The starting design is a 124-residue nanobody that lays its CDR3 loop against a largely helical face of PhnG, a subunit of alpha-D-ribose 1-methylphosphonate 5-triphosphate synthase.

Target sequence: MTGTATEDTLSREERASLLARALPEELEPLAEETLARKGDPVVLSGPEVGMVMMQVREPVAAERFYLGEVLVTRTEVELGGHRGWCMRLGDDRQAALAAAILDAAAEAPDGADRASVEALCRRVAEREARAARAEWAEIAPTEVRFEELDS

Starting nanobody: EVQLLESGGGEVQPGGSLRLSCAASGFTLSTSSMSWYRQAPGKQREWVSIISRRGNINYAESVKGRFTISRDNAKNTLYLQMSSLRAEDTAVYYCARGDASGIIARNEALYDYWGQGTLVTVKP

Folding the sequences together gives this model.
């Protein structure tokens, strides 16, 4: 059951996915507040920008189909004895580092940082849900007409 | 080519002052976040201060009130004015260039260019 704010805890995987899709202006203020309280992270790897070739395998012939090149940025940190990780689309090293810092902070046992990170994640999920409903509204009249014509 | 050249280091007595300079070439200094770092003998390099591309300034707690970072865009030069110097300020000081902002930008992993360093010695 969901009320005005979601009462379900997010899994770590769900949090990490939402952090990866958060905007830099959503991530950076919270990461700054977190570092002011917890000190600097230890950066275990990255932030490194890479290029990934998007390919799909054609199911019948098993041939690869080239879709293009996509930038991704990945990093792993340790903050307060907890690891955090991020892989996000684009080349924004600072946003990736901020997301990984928040992923690590959410693992702290006292729960205060987790609550703040989850609130940010819920704002991301709400923004995405609104965008998806708007896209659906544009598509739905066409799909209804298509189903009516086919029937 | 991006280059950073520090100068202005030297010996000073406790309580004294020094002004470090970092001349930048190969890029416009105001388009980057610029930080000072220092490394004392036998210790890890530590962040000292940052001025972001938007002009926001932060300092390490150990130097607040004693050090002032600034830049002169016409000369493409970064400065660190140090006062009330103490023995623990003895270190090689480096300037560094990154493309980041805010307090998170004090992390070394966000800096892609570093100067050779200038030595500051505060006599015992």
């Amino acid at each position: 059951m969901t009320g005005t704010a979601t009462e379900d805890t997010l899994s770590r995987e769900e949090r990490a996915s939402l952090l990866a899709r958060a905007l830099p202006e959503e991530l950076e203020p919270l990461a700054e507040e977190t570092l002011a309280r917890k000190g600097d992270p230890v950066v275990l790897s990255g932030p490194e920008v890479g290029m990934v070739m998007m390919q799909v395998r054609e199911p019948v012939a098993a041939e690869r189909f080239y879709l293009g090149e996509v930038l991704v940025t990945r990093t792993e940190v340790e903050l307060g004895g907890h690891r955090g990780w991020c892989m996000r689309l684009g080349d924004d090293r600072q946003a990736a580092l901020a997301a990984a810092i928040l992923d690590a902070a959410a693992e702290a046992p006292d729960g205060a940082d987790r609550a703040s990170v989850e609130a940010l994640c819920r704002r991301v999920a709400e923004r995405e849900a609104r965008a998806a409903r708007a896209e659906w509204a544009e598509i739905a009249p066409t799909e209804v007409r298509f189903e009516e014509l086919d029937s | 080519e991006v280059q950073l050249l520090e100068s202005g280091g030297g010996e000073v007595q406790p309580g004294g002052s020094l002004r470090l300079s970092c001349a930048a070439s190969g890029f416009t200094l105001s388009t980057s976040s610029m930080s000072w770092y220092r490394q004392a003998p036998g210790k890890q390099r530590e962040w000292v201060s940052i001025i972001s591309r938007r002009g926001n300034i932060n300092y390490a707690e150990s130097v607040k009130g004693r050090f002032t970072i600034s830049r002169d865009n016409a000369k493409n030069t970064l400065y660190l004015q140090m006062s009330s110097l103490r023995a623990e300020d003895t270190a090689v000081y480096y300037c560094a260039r990154g493309d980041a902002s805010g307090i998170i930008a004090r992390n070394e992993a966000l800096y892609d260019y570093w100067g050779q360093g200038t030595l500051v010695t505060v006599k015992p």

The nanobody's Ile104 rests among the target's Leu35, Gln94, Leu97, Ala98 and Ile101. Its Ser101 and Ile103 make backbone hydrogen bonds to target Gln94 and Glu32, respectively, and its Arg106 forms a salt bridge with target Asp40. Numbering is sequential along each chain and follows no antibody scheme.

All structures and outcomes here are computational predictions, not measurements. Each trial mutates the baseline, the best nanobody so far.

Trial 1 makes Leu110Val, shortening a CDR3 side chain that lies against target Arg93, Gln94 and Leu97. The mutation is predicted to be tolerated, with no clear gain, so the baseline stays. Valine reaches only Leu97, and the nanobody's Asn107 loses its own contact with that residue. A smaller hydrophobic group apparently suffices here.

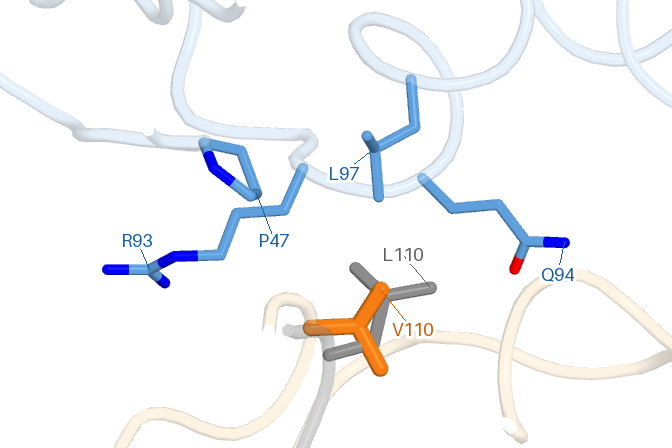
Leu110Val, with the old side chain in gray, the new one in orange, and target Pro47, Arg93, Gln94 and Leu97 in blue. These views use one predicted model apiece and draw its polar contacts as dashes; the text follows the consensus of the predictions, so the two can differ.

Trial 2 pairs Ser101Thr with Ala105Ser. Ser101 has a backbone hydrogen bond to target Gln94, which Ala105 only grazes. The pair scores about level with the baseline and is not kept. The nanobody shifts, leaving Thr101 with faint contacts and Ser105 with no consistent partner, while Ile104 and Asn107 lose some packing. New interactions may compensate: the nanobody's Ser33 hydrogen-bonds to Gln94, and its Arg53 forms salt bridges with target Glu28 and Asp92.

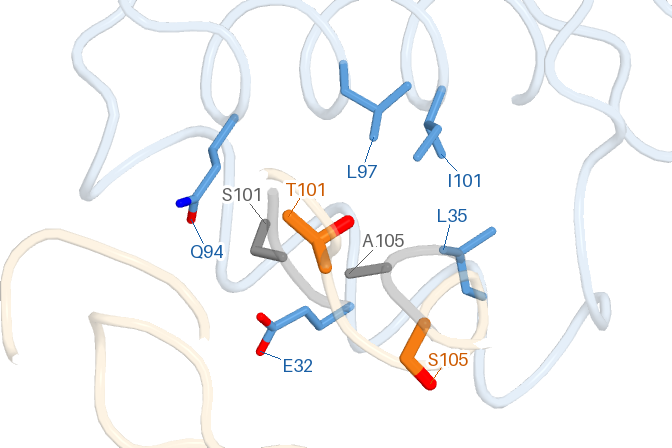
Ser101Thr and Ala105Ser near target Glu32, Leu35 and Gln94, with the old binder laid onto the new pose.

In trial 3, Ala100Asp puts a charge where a methyl group meets target Gln94. This is predicted to impair binding. No reliable pose emerges, so the cause is uncertain, but a carboxylate may be hard to accommodate so close to the helix.

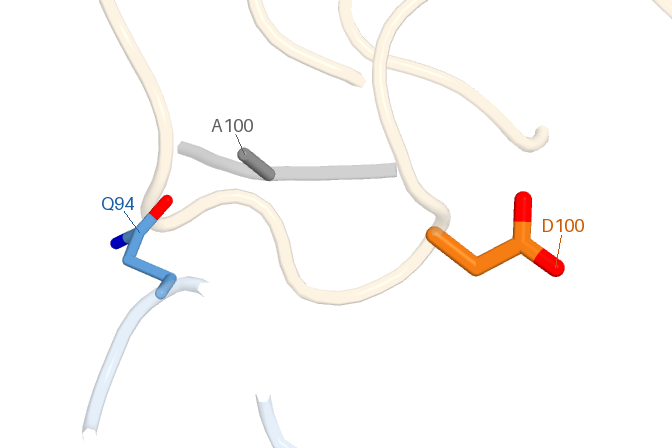
Ala100Asp beside target Gln94, with the variant laid onto the earlier design's pose.

Trial 4 tests an uncharged residue at the same Gln94 contact with Ala100Thr. It scores below the baseline, and its placement is also uncertain. Since aspartate and threonine both lose to alanine, added size or polarity is a likelier explanation than charge alone.

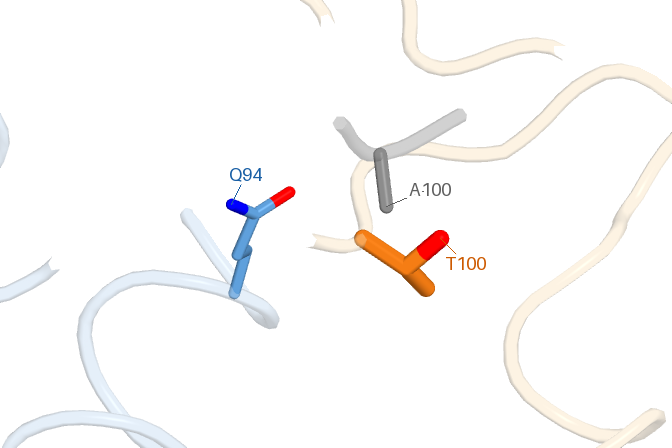
Ala100Thr beside target Gln94.

Trial 5, Leu110Glu, replaces the leucine that touches target Arg93, Gln94 and Leu97. The mutation is predicted to diminish binding, and the complex has no dependable pose. Glutamate could in principle pair with Arg93, but the comparison with valine suggests that nonpolar contact with Leu97 matters more.

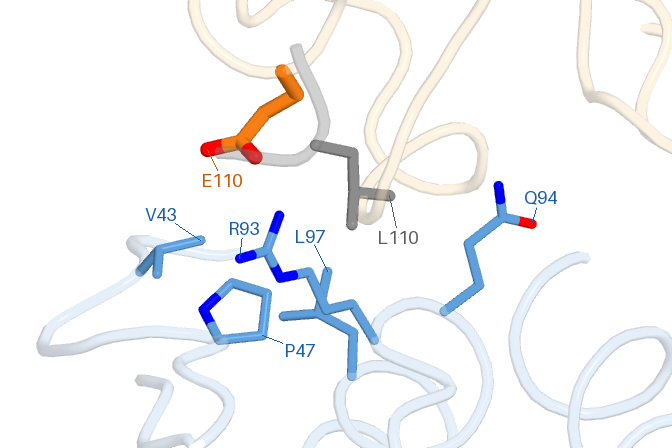
Leu110Glu with target Val43, Pro47, Arg93, Gln94 and Leu97.

Trial 6 introduces Asn107Ile, where a polar CDR3 side chain leans on target Leu97. It is predicted to boost binding greatly. Isoleucine keeps that contact and also reaches Pro41 in a target loop. Both partners are nonpolar, so a hydrocarbon side chain probably suits them better than an amide that must give up water. Asn107Ile enters the baseline.

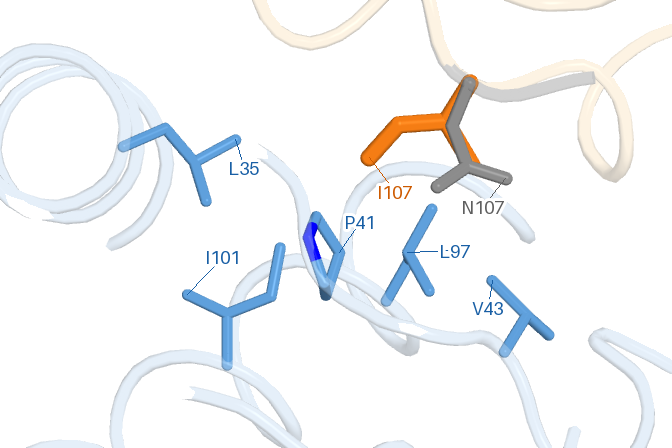
Asn107Ile among target Leu35, Pro41, Val43, Leu97 and Ile101.

Trial 7 combines Asp99Tyr and Ala109Ile in CDR3. Asp99 brushes target Arg93 and Gln94, while Ala109 sits against target Val43. Together the mutations are predicted to be severely damaging. The nanobody cannot be placed with confidence. Either larger side chain might crowd the interface or reshape the loop, and their effects cannot be separated.

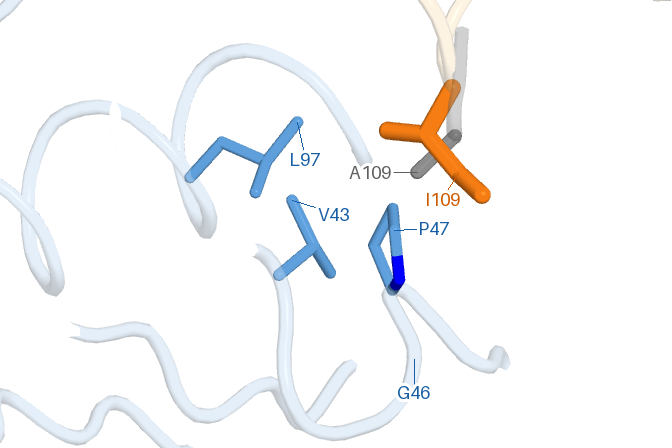
Ala109Ile near target Val43, Gly46, Pro47 and Leu97.

Trial 8 makes Asp99Pro alone, again replacing the aspartate that skims Arg93 and Gln94. The variant scores below the baseline. Proline retains only a glancing contact with Gln94, a change too small to explain much. It may constrain the CDR3 backbone, or aspartate may supply some attraction to Arg93.

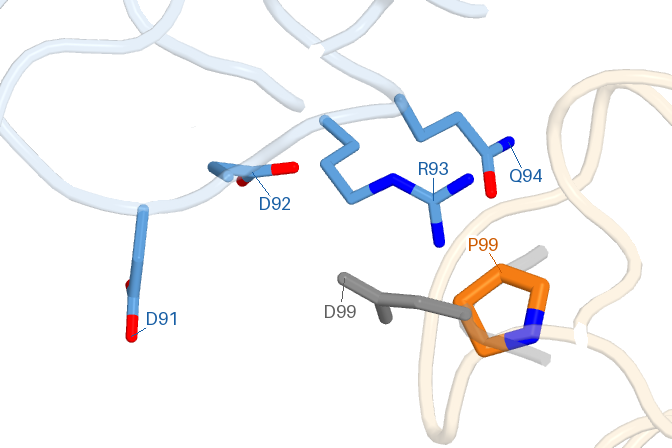
Asp99Pro near target Asp91, Asp92, Arg93 and Gln94.

In trial 9, Asp99Leu accompanies Ala100His. In this baseline, both original residues touch target Gln94 only lightly, and Asp99 also grazes Arg93. The pair is predicted to destabilize the complex. His100 packs against Gln94, whereas Leu99 finds no lasting contact. The result fits the earlier losses at both positions, though neither mutation can be singled out.

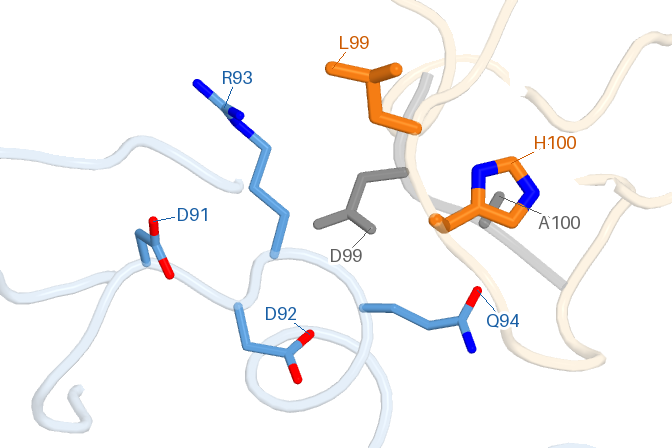
Asp99Leu and Ala100His with target Asp91, Asp92, Arg93 and Gln94.

Trial 10 joins Ser32Tyr in CDR1 with Ile103Leu in CDR3. The serine has no regular target contact, and the isoleucine now only just reaches target Glu32. The combination is predicted to improve binding. Leu103 packs against Glu32 and makes a backbone hydrogen bond to it, although the nanobody's Ser101 loses a side-chain hydrogen bond to Gln94. Leucine's shape may seat the loop better, but an indirect contribution from Tyr32, which stays off the target, cannot be excluded. Both mutations are carried forward.

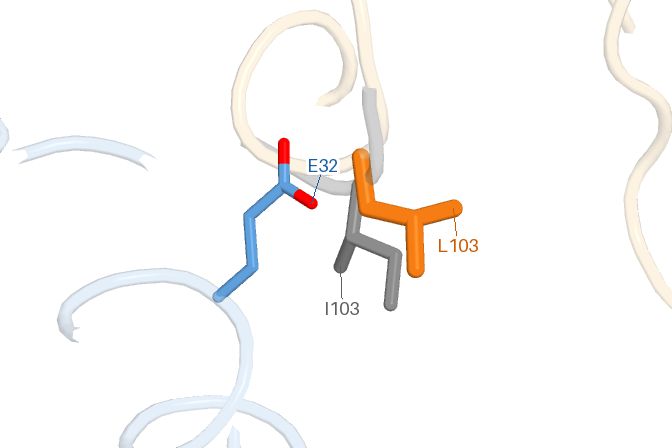
Ile103Leu beside target Glu32.

Trial 11 makes Arg106Tyr and Ile107Met, replacing the salt-bridge partner of target Asp40 and the side chain against target Pro41. This variant scores far below the baseline. In a shifted pose, Tyr106 packs against Asp40 and hydrogen-bonds to it, Met107 meets target Val43, and Leu103 loses its backbone bond to Glu32. The missing charge pair and the altered packing could each help unseat the loop.

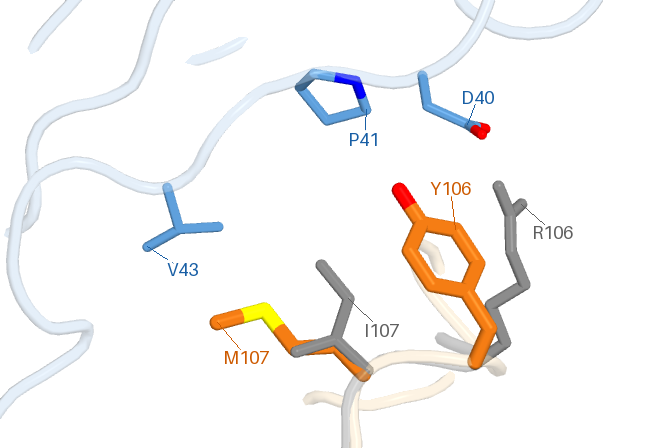
Arg106Tyr and Ile107Met near target Asp40, Pro41 and Val43, with the old binder laid onto the new pose.

Trial 12 combines Ser101Val and Ile104Val. Ser101 has its backbone bond to target Gln94, and Ile104 now contacts target Glu32, Gln94 and Ala98. The pair is predicted to diminish binding sharply. Val101 preserves the backbone bond, while Val104 touches Gln94 and Leu97 but no longer Glu32 or Ala98. The shorter side chain may underfill the space between the helices, though losing the serine hydroxyl could also matter.

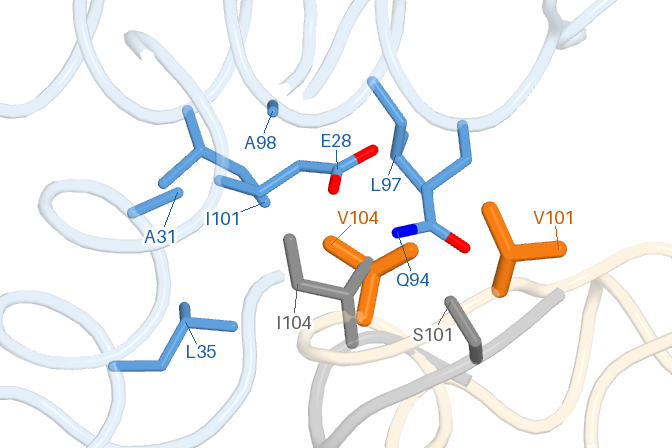
Ser101Val and Ile104Val with target Leu35, Gln94, Leu97 and Ala98.

In trial 13, Ile104Phe places an aromatic ring where isoleucine meets Glu32, Gln94 and Ala98. The mutation is predicted to stabilize the complex. Phenylalanine spans target Glu28, Ala31, Leu35, Gln94 and Ala98, and the nanobody's Ser101 regains its side-chain hydrogen bond to Gln94. The broad ring probably fills the space between the helices more completely. This variant becomes the baseline.

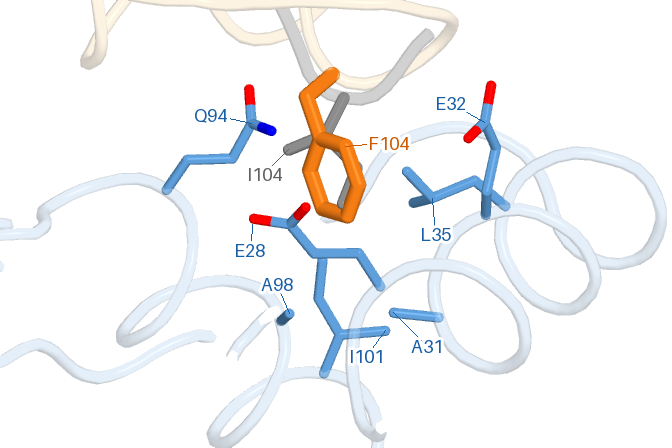
Ile104Phe among target Glu28, Ala31, Leu35, Gln94 and Ala98.

Trial 14 tests Ser101Gln with Arg106Asn. Ser101 bonds to target Gln94 through backbone and side chain. Arg106 lies along target Asp40, forms a salt bridge with it and hydrogen-bonds to the backbone of target Leu35. The mutations are predicted to impair binding. Gln101 keeps only the backbone bond, and Asn106 makes just a hydrogen bond to Asp40. The nanobody's Phe104 gains contact with Glu32, but its Leu103 loses Leu35. The thinner polar network is a plausible cause.

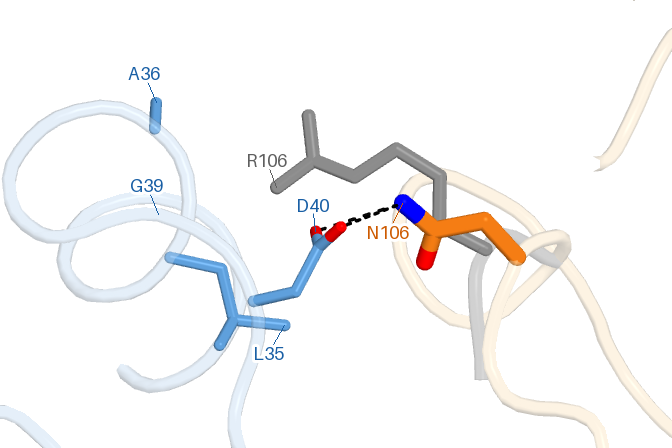
Arg106Asn near target Leu35, Ala36, Gly39 and Asp40.

Trial 15, Ala109Thr, modestly enlarges the residue resting on target Val43. It is predicted to be tolerated without benefit, so alanine stays. Threonine makes the same contact, suggesting there is room for its extra atoms but little for them to gain.

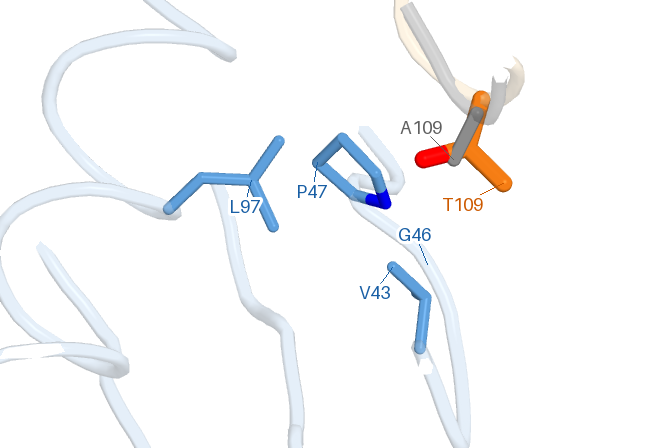
Ala109Thr near target Val43, Gly46, Pro47 and Leu97.

Trial 16 makes Phe104Ser, replacing the ring that contacts target Glu28, Ala31, Leu35, Gln94 and Ala98. This is predicted to destabilize the complex severely, and no trustworthy pose results. A small polar side chain presumably leaves the nonpolar surface between the helices uncovered.

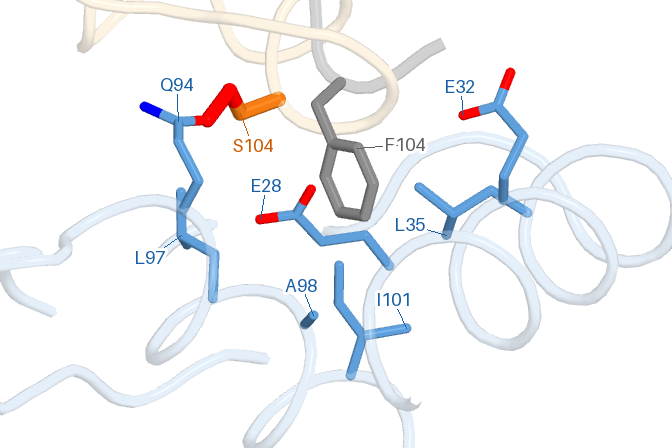
Phe104Ser with target Glu28, Leu35, Gln94 and Ala98.

Trial 17 exchanges the same ring, whose neighbors include the acidic Glu28, for a positive side chain through Phe104Arg. The variant scores far below the baseline. Arginine packs against Glu28, forms salt bridges with it and target Glu32, and hydrogen-bonds to Gln94. The nanobody's Asp99 takes over from Ser101 in bonding to Gln94. Packing against Ala31, Leu35 and Ala98 disappears, however, and the new charge pairs apparently cannot replace it.

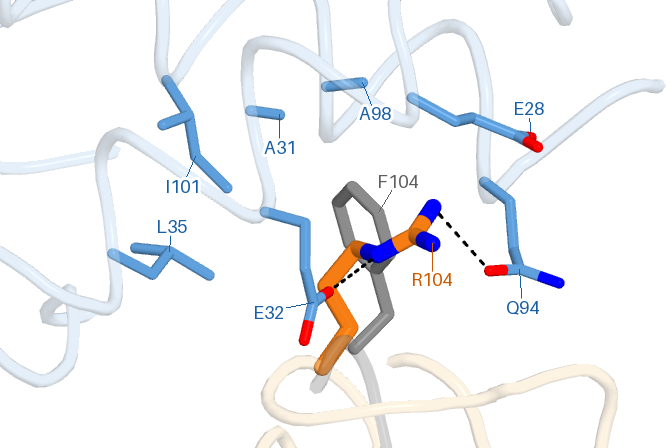
Phe104Arg among target Glu28, Ala31, Glu32, Leu35, Gln94 and Ala98.

Trial 18 pairs Ser101Tyr with Arg106Ile, changing the serine bonded to target Gln94 and the arginine that holds target Asp40 and the Leu35 backbone. The pair is predicted to be highly damaging. Tyr101 keeps the backbone bond, packs against Gln94 and hydrogen-bonds to target Glu28, while Phe104 trades its Glu28 contact for Glu32. Ile106 merely rests against Asp40. Losing arginine's polar interactions is a likely cost, although the bulky tyrosine may also disturb the fit.

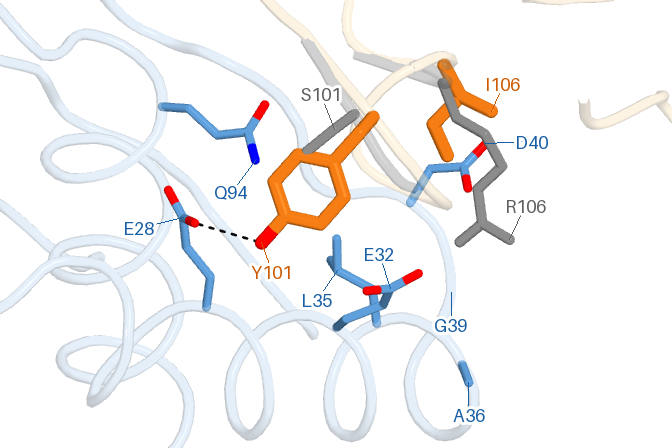
Ser101Tyr and Arg106Ile with target Glu28, Glu32, Leu35, Asp40 and Gln94.

The best design overall is the variant from trial 13, which carries Ser32Tyr, Ile103Leu, Ile104Phe and Asn107Ile. It scores far above the starting design, and its interface is predicted with confidence.

Final nanobody: EVQLLESGGGEVQPGGSLRLSCAASGFTLSTYSMSWYRQAPGKQREWVSIISRRGNINYAESVKGRFTISRDNAKNTLYLQMSSLRAEDTAVYYCARGDASGLFARIEALYDYWGQGTLVTVKP

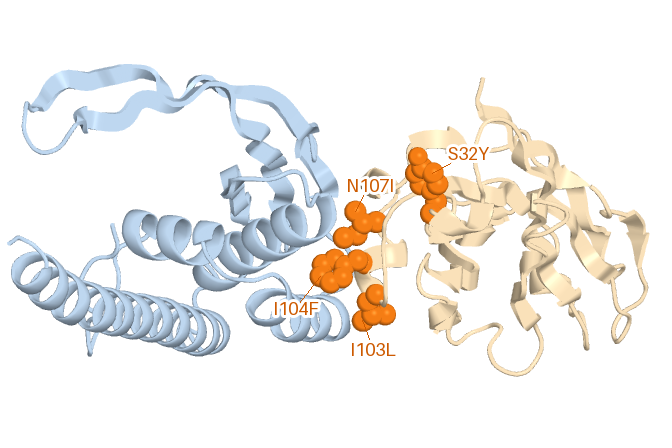
The whole final complex, with the target in pale blue, the nanobody in pale orange and the side chains that differ from the start as orange spheres.

Against this face of PhnG, the predictions favor a CDR3 with a hydrophobic center and polar contacts on either side. The clearest preferences, each isolated by a single mutation, are for phenylalanine at position 104, between the target helices, and isoleucine at 107, against target Pro41 and Leu97. Paired mutations lend less direct support to leucine at 103, against target Glu32, Leu35 and Ala36, and to arginine at 106, reaching target Asp40. They also suggest a small hydroxyl-bearing residue at 101, near target Gln94.

Position 110 accepts leucine or valine, and 109 accepts alanine or threonine, while the nanobody's Asp99 and Ala100 are best left alone. The predictions argue against a small polar or positively charged residue at 104, an acid at 110 and, more tentatively, removing the charge at 106. Extra salt bridges are not expected to help when they come at the cost of the central hydrophobic packing.